The target is an IclR family transcriptional regulator from Pseudomonadota.

Target sequence: MLRAFALLELVAGADAPATLEALTRASGLPKPTVYRILRLLIRGGLVQRGAFDKRYGVGPRTSDLALTVQMRSPGRAERHAILARLVAQIGETCNLTMPDGDAVVYLDRVETAAKVRLHMDIGSRVPMHCTASGKLFLAQLPAARVRRILGSGPLKRFTERTITSVDALERELRKIRASGIGADSGEFLDGSVCLAVPVVDARGRLCAAVAVHGPAPRMTLKKGYEFLPAMRHAAAEIAALLAAPH

Starting nanobody (VHH) sequence: EVQLLESGGGEVQPGGSLRLSCAASGFTDDGYSMSWYRQAPGKQREWVSTINTFNIKAYAESVKGRFTISRDNAKNTLYLQMSSLRAEDTAVYYCAADLARLSFSGDDDDDEDDYWGQGTLVTVKP

Predicted starting complex, target first:
Amino acid sequence: MLRAFALLELVAGADAPATLEALTRASGLPKPTVYRILRLLIRGGLVQRGAFDKRYGVGPRTSDLALTVQMRSPGRAERHAILARLVAQIGETCNLTMPDGDAVVYLDRVETAAKVRLHMDIGSRVPMHCTASGKLFLAQLPAARVRRILGSGPLKRFTERTITSVDALERELRKIRASGIGADSGEFLDGSVCLAVPVVDARGRLCAAVAVHGPAPRMTLKKGYEFLPAMRHAAAEIAALLAAPH
Amino acid sequence: EVQLLESGGGEVQPGGSLRLSCAASGFTDDGYSMSWYRQAPGKQREWVSTINTFNIKAYAESVKGRFTISRDNAKNTLYLQMSSLRAEDTAVYYCAADLARLSFSGDDDDDEDDYWGQGTLVTVKP
Repeated sequence: MLRAFALLELVAGADAPATLEALTRASGLPKPTVYRILRLLIRGGLVQRGAFDKRYGVGPRTSDLALTVQMRSPGRAERHAILARLVAQIGETCNLTMPDGDAVVYLDRVETAAKVRLHMDIGSRVPMHCTASGKLFLAQLPAARVRRILGSGPLKRFTERTITSVDALERELRKIRASGIGADSGEFLDGSVCLAVPVVDARGRLCAAVAVHGPAPRMTLKKGYEFLPAMRHAAAEIAALLAAPH
Repeated sequence: EVQLLESGGGEVQPGGSLRLSCAASGFTDDGYSMSWYRQAPGKQREWVSTINTFNIKAYAESVKGRFTISRDNAKNTLYLQMSSLRAEDTAVYYCAADLARLSFSGDDDDDEDDYWGQGTLVTVKP
């Protein structure tokens, strides 16, 4: 048990995916033992091996655990209160989201008192190409990087409004890059309208988004744009919590 | 190939102003954050300011209120307007470009993490 965890720590702490030889030296274990433990960790989803370079990196299960730890970090209650105040001001459900590979993950959520709900658990993953937060995250990336994440298309259709052409998505992303606002009118869920604004760290790097969503016709894009000052204020308050010492 | 060339450095009296420029070339698209760093003699290089892809600006606490970062995407030029200069601001100033990344999921399109200019010297006389 502790040998396997120590080896996982070596893999997770490496600046780049590590070779079997490097992990053998760092662990002090016999090479056959290291190989056997790595196979167990791969089977468990904790480690993954590159097919081409045969190097070992963190697997998806370890990434999910690290995200769960982040969601329970110090300041969680304070950022939740910021979202609750935003919901009280605007009357629509708000989320705190972050990118994770090719998906958007919900770090926190405060629901409106209204009965209409998008039922998404904290830690749930949603697609990038058709969500307000996801398109905002993609818009910060160079076009070549976006195409590597999304491929050549067609993109998965969720509704009649989903952008399924990569070329059409690039046009949408250019608009979002210019405005700094992600928008989704029925692209992921019919009858749902969403906007998202960036949360940036103390160094100016995008790390999360504050998103609002609600049902049409109560929520419209025009109405959502009226919420932008409140959303940006909440995003700035959350950003200040991320800069505070723990 | 991305190239960054700083200019506008020189000598200035305390309380004075300078405008640094960074001419950028070789970018294939606009998905970069741009930054200023500085290194005083005998000290480690320190971050000064960043402007991200959405034109959101950030500043080190030591320069807040005195320095303004901006860029002109049409000219591919980054600027640092420095005012109320102090002796402590004496350093070589570097322009840098960072590729934006998604969160903690790896992206292996990595030529190099950062691009750097060669620096321009700013001297604030005591």

Every structure and outcome here is a computed view of the interface, and none is a laboratory measurement.

## Round 1: F54Y

The change F54Y, in the binder's CDR2, makes no real difference to the calculation. F54 sits against a largely nonpolar patch formed by target L136, A139, Q140, R177, G180, P198 and L206. Tyrosine keeps most of that packing, though not with A139 or Q140, and adds a hydrogen bond to the backbone of target L136. Binder D29 also gains a salt bridge to target R177. The polar gains may simply offset the lost packing. The starting sequence remains the working design.

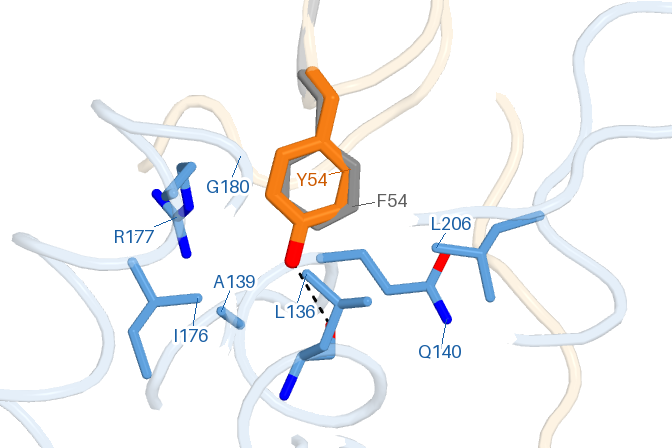
F54Y, with the old side chain in gray, the new one in orange, and target L136, A139, Q140, I176, R177, G180 and L206 in blue. Only one of the repeated predictions is pictured each time, with dashes for its possible hydrogen bonds; the text follows the consensus of the predictions, so the two can differ.

## Round 2: D30G + T50Y + F54Y

The combination D30G + T50Y + F54Y is strongly disfavored by the calculation. In CDR1, binder D30 forms a salt bridge with target R177, which glycine cannot supply. In CDR2, T50 only grazes target R203, and a much larger tyrosine might crowd that spot. The variant cannot be placed reliably on the target, so there are no new contacts to read. Since F54Y alone is tolerated in this background, suspicion falls on the other two changes or on the combination. None is kept.

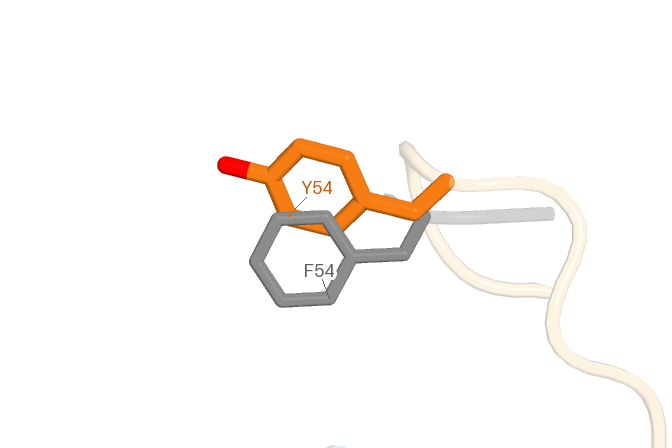
F54Y, with the old binder laid onto the new pose and no target residue close enough to draw.

## Round 3: T53H + F54N + S105G

With T53H + F54N + S105G, the design is heavily disfavored, and the predicted binding mode becomes uncertain. In the working design, binder T53 rests on target Q140, F54 fills the neighboring patch, and S105 in CDR3 hydrogen-bonds to target D100. Replacing a well-packed aromatic ring with a small polar amide is a plausible cause, but all three changes disturb a contact and their effects cannot be separated. The working design stays as it is.

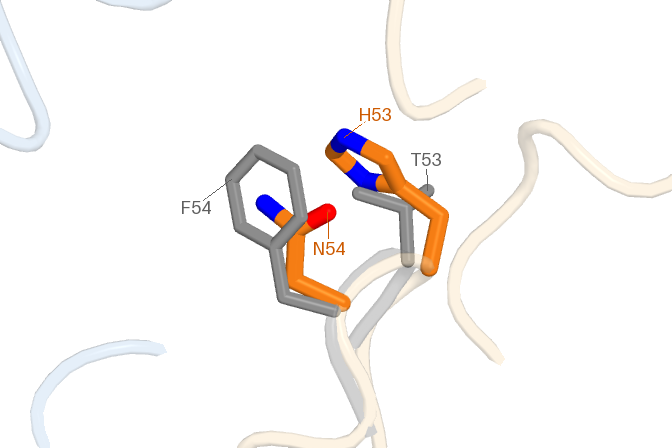
F54N and T53H, with the old binder overlaid on the new pose and no target residue within drawing range.

## Round 4: N52D

The single CDR2 change N52D is disfavored by a wide margin. Binder N52 hydrogen-bonds to the backbone of target G204, whereas the aspartate variant has no dependable pose. The two side chains are almost the same size, but asparagine can donate a hydrogen bond, while charged aspartate can only accept one. A likely reading is that this site needs the donor or cannot accommodate the charge. N52 stays.

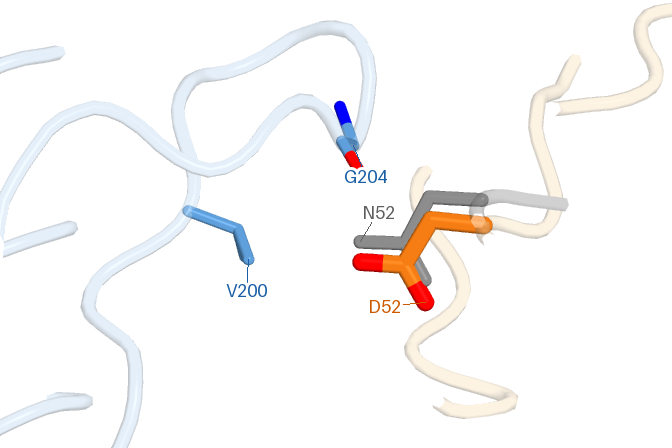
N52D beside target V200 and G204.

## Round 5: D108Y

In CDR3, D108Y is favored by the calculation. Binder D108 has no consistent partner on the target, while the tyrosine packs against target P17 and the binder shifts its pose. An aromatic ring suits the nonpolar face of a proline, so the gain may come from putting an idle position to use, although the shift could contribute too. D108Y enters the working design.

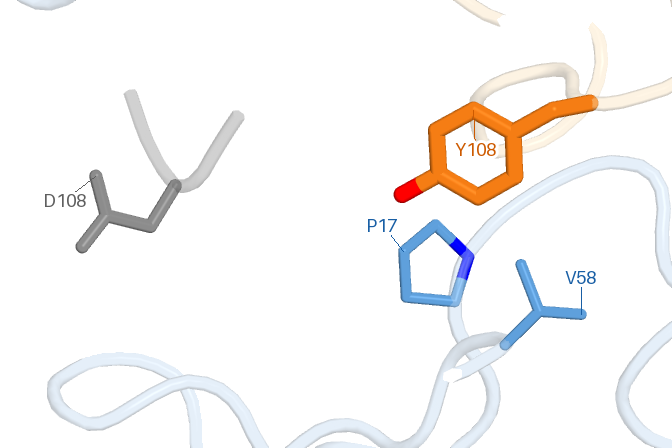
D108Y near target P17 and V58, with the old binder laid onto the new pose.

## Round 6: D109L

At the next position, D109L is neither favored nor disfavored. Binder D109 makes no lasting contact, and leucine only brushes target R148. Trading an acid for a hydrophobic side chain is evidently not enough in this loop, perhaps because the new residue also needs a surface to settle on. The change is not carried forward.

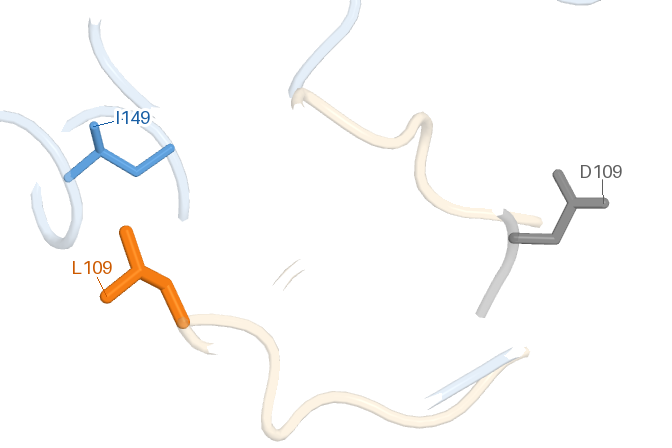
D109L near target I149, with the old binder superimposed on the new pose.

## Round 7: F104L + D110N + D111L

The calculation favors F104L + D110N + D111L, all in CDR3. In the working design, binder F104 lies against target S63, D64 and M98. Leucine keeps the S63 packing and adds a backbone hydrogen bond to that residue. Neither aspartate has a steady contact, but their replacements do: N110 packs against and hydrogen-bonds to target R148, and L111 reaches target P17.

The pose moves again, bringing binder S105 onto target G59 and binder Y108 onto target Q48, while binder F54 loses target P198. Recruiting unused positions may explain the gain, but no single change can take the credit. All three join the working design.

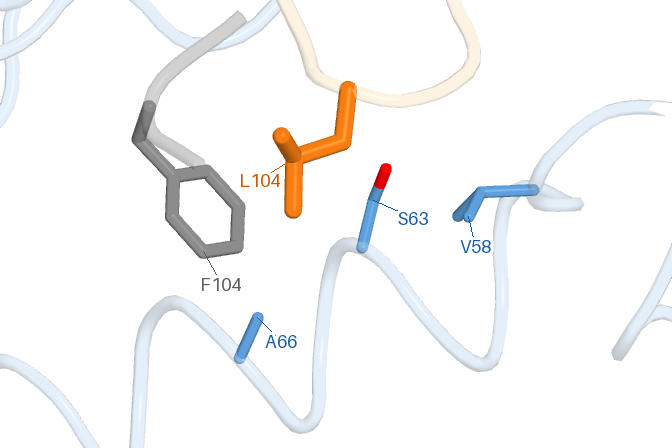
F104L with target V58, S63 and A66, the old binder laid onto the new pose.

## Round 8: N52I

Back in CDR2, N52I is sharply disfavored by the calculation. An isoleucine side chain cannot reproduce the hydrogen bond from binder N52 to the backbone of target G204, and no trustworthy pose emerges. Isoleucine is uncharged, so charge alone cannot explain both this result and N52D. What both replacements lack is the amide, which suggests that its hydrogen bond matters. The working design keeps N52.

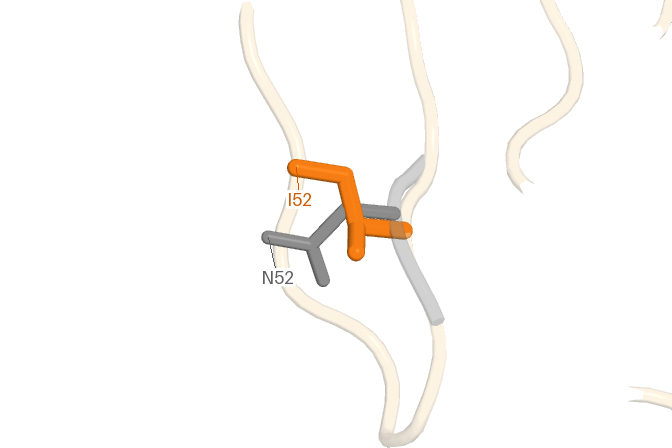
N52I, with the old binder overlaid on the new pose and no target residue near enough to show.

## Round 9: S103L

The CDR3 change S103L comes out favored. Binder S103 only skims target S63, D100 and G101, whereas leucine packs among target D64, L67, R205 and C207. It probably fills space that serine leaves open, meeting L67, C207 and the carbon portions of the charged side chains.

With the accompanying shift in pose, binder framework residue R45 meets target F52, binder T53 hydrogen-bonds to the backbone of target Q140, and binder F54 regains target P198. Binder Y32 and F54 give up target P142 and I176, respectively, and binder L104 leaves target S63. The benefit may therefore be spread across the interface. S103L is carried forward.

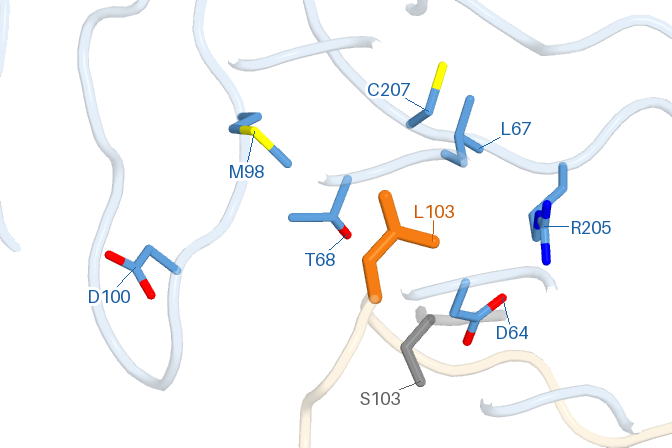
S103L among target D64, L67, T68, M98, D100, R205 and C207.

## Round 10: L99Q

Near the start of CDR3, L99Q comes out about level with the working design. Binder L99 rests on target P142 and makes a backbone hydrogen bond to target R145. Glutamine keeps the P142 contact and both packs against and hydrogen-bonds to R145.

Elsewhere, binder D29 gains packing with target A143, and binder R101 with target P60 and D64. Against that, binder T53 loses its hydrogen bond to target Q140, and binder A100 loses target L141. These exchanges seem to cancel, and L99 is retained.

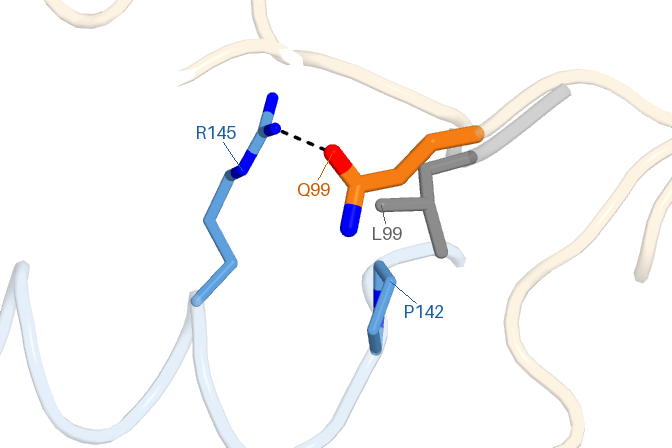
L99Q beside target P142 and R145.

## Round 11: L103H

The change L103H is disfavored by the calculation. Histidine still touches target D64, but it trades leucine's contacts with target L67, R205 and C207 for packing on target D100 and a backbone-to-backbone hydrogen bond with target G101. Binder L102 and L104 pick up target Q140 and M128, respectively. Meanwhile, binder D30 stops packing on target R177, binder Y94 leaves target F52, and binder L99 loses its hydrogen bond to target R145.

Both serine and histidine fare worse than leucine here, which points to a preference for a nonpolar side chain that reaches target L67 and C207. L103 stays.

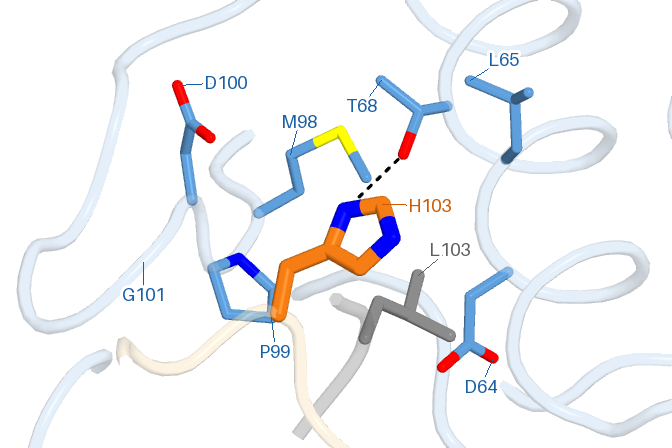
L103H with target D64, L65, T68, M98, P99, D100 and G101.

## Round 12: F54Y

Applied to the current working design, F54Y is strongly disfavored. Binder F54 contacts the same target residues as in round 1, from L136 and A139 across to P198 and L206, yet this time the tyrosine variant has no reliable pose. The contacts do not explain the difference. Possibly the pose adopted after the CDR3 changes leaves less room for the hydroxyl. Either way, a change tolerated in one background need not be tolerated in another, and F54 is kept.

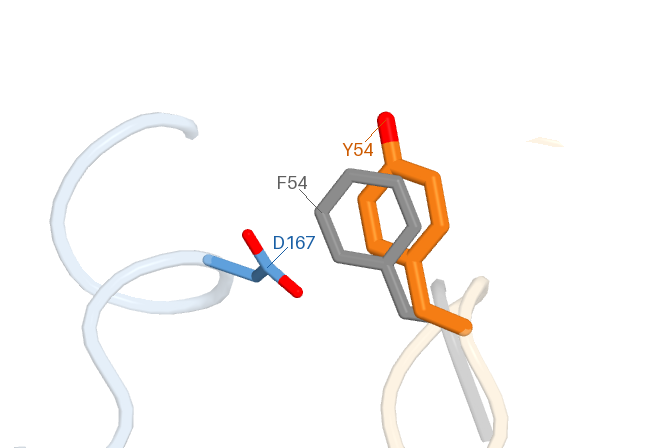
F54Y with target D167, the old binder laid onto the new pose.

## Round 13: D29F + R101L + L102V

The calculation heavily disfavors D29F + R101L + L102V. In CDR1, binder D29 packs on target P142 and hydrogen-bonds to the backbone of target A143, while phenylalanine finds no stable partner. In CDR3, R101 forms a salt bridge with target D64, despite lying near the like-charged target R205. Leucine gives up that bridge and makes only glancing contact with target Q140 and L206. Binder L102 nestles among target P99, M128, F137, L141 and I149, whereas the shorter valine hardly reaches P99 and L206.

The pose shifts as well. Binder Y32 gains target P142 and binder N110 gains target R148, but the hydrogen bonds from binder T53 and L99 disappear, as does the packing of binder A100 on target Q140. Emptying the hydrophobic pocket is probably costly, though any of the three changes could contribute. None is adopted.

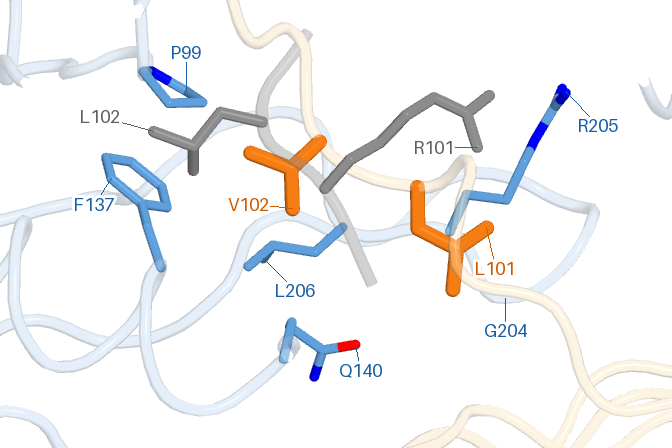
L102V and R101L with target P99, F137, Q140, G204, R205 and L206, the old binder overlaid on the new pose.

## Round 14: L102F

For L102F, the calculation shows no clear preference. Phenylalanine occupies the same pocket of target P99, M128, F137, L141 and I149, and also reaches target L138. Binder Q39 gains contact with target F52, while binder L99 loses its backbone hydrogen bond to target R145. The pocket appears to accept a larger hydrophobic residue without rewarding it, so L102 remains.

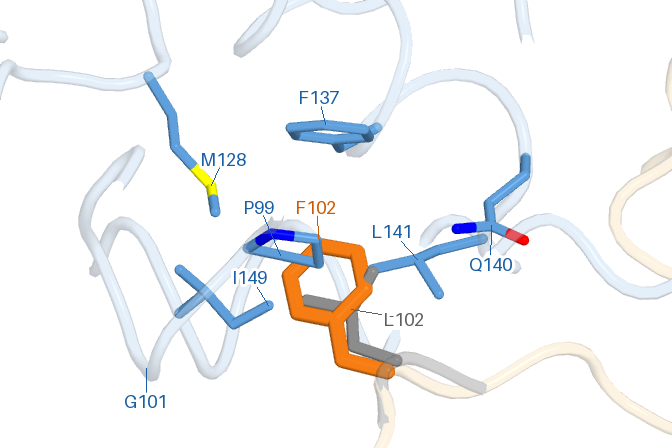
L102F among target P99, G101, M128, F137, Q140, L141 and I149.

## The final design and what the target wants

The best variant overall is the working design from round 9, which carries S103L + F104L + D108Y + D110N + D111L. The calculation strongly favors it over the start, and its interface is predicted with confidence.

Final sequence: EVQLLESGGGEVQPGGSLRLSCAASGFTDDGYSMSWYRQAPGKQREWVSTINTFNIKAYAESVKGRFTISRDNAKNTLYLQMSSLRAEDTAVYYCAADLARLLLSGDYDNLEDDYWGQGTLVTVKP

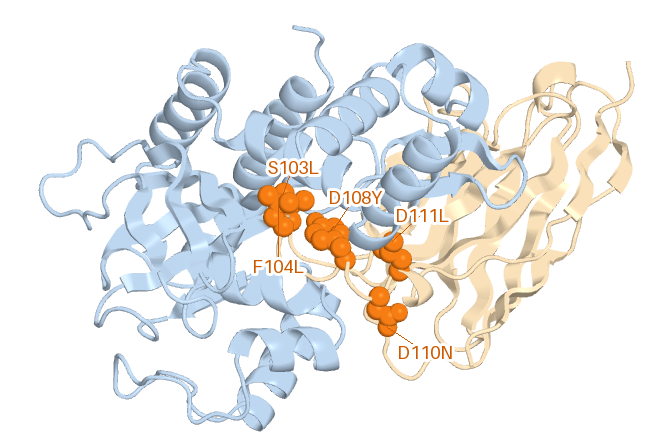
The whole final complex, with the target in pale blue, the binder in pale orange, and side chains that differ from the start as orange spheres.

The predictions favor a binder with hydrophobic anchors in both CDR2 and CDR3. Phenylalanine at binder position 54 covers the patch around target L136, P198 and L206. Leucine or phenylalanine at 102 fills the pocket lined by target M128, F137 and I149, and leucine at 103 reaches target L67 and C207.

Further along CDR3, tyrosine is favored over aspartate at 108, though its partners depend on the pose. In the final model it has left target P17 for P60, R61 and D64, hydrogen-bonding to the last, while binder L104 lies on target D64, L65 and T68. Binder N110 and L111 show no steady contact there, and like L104 they are supported only as part of a group.

Among the polar contacts, the clearest preference is for asparagine at binder position 52, facing the backbone of target G204. The final model also pairs binder D30 with target R177, binder R101 with target D64, and binder D107 with target R145 and R148, although none of these salt bridges is tested alone.

The predictions argue against aspartate or isoleucine at binder position 52, serine or histidine at 103, and tyrosine at 54 in the final background. They also disfavor combinations that shrink a hydrophobic anchor while removing polar contacts. What they favor is keeping that core intact and giving underused CDR3 positions side chains that can pack against the target.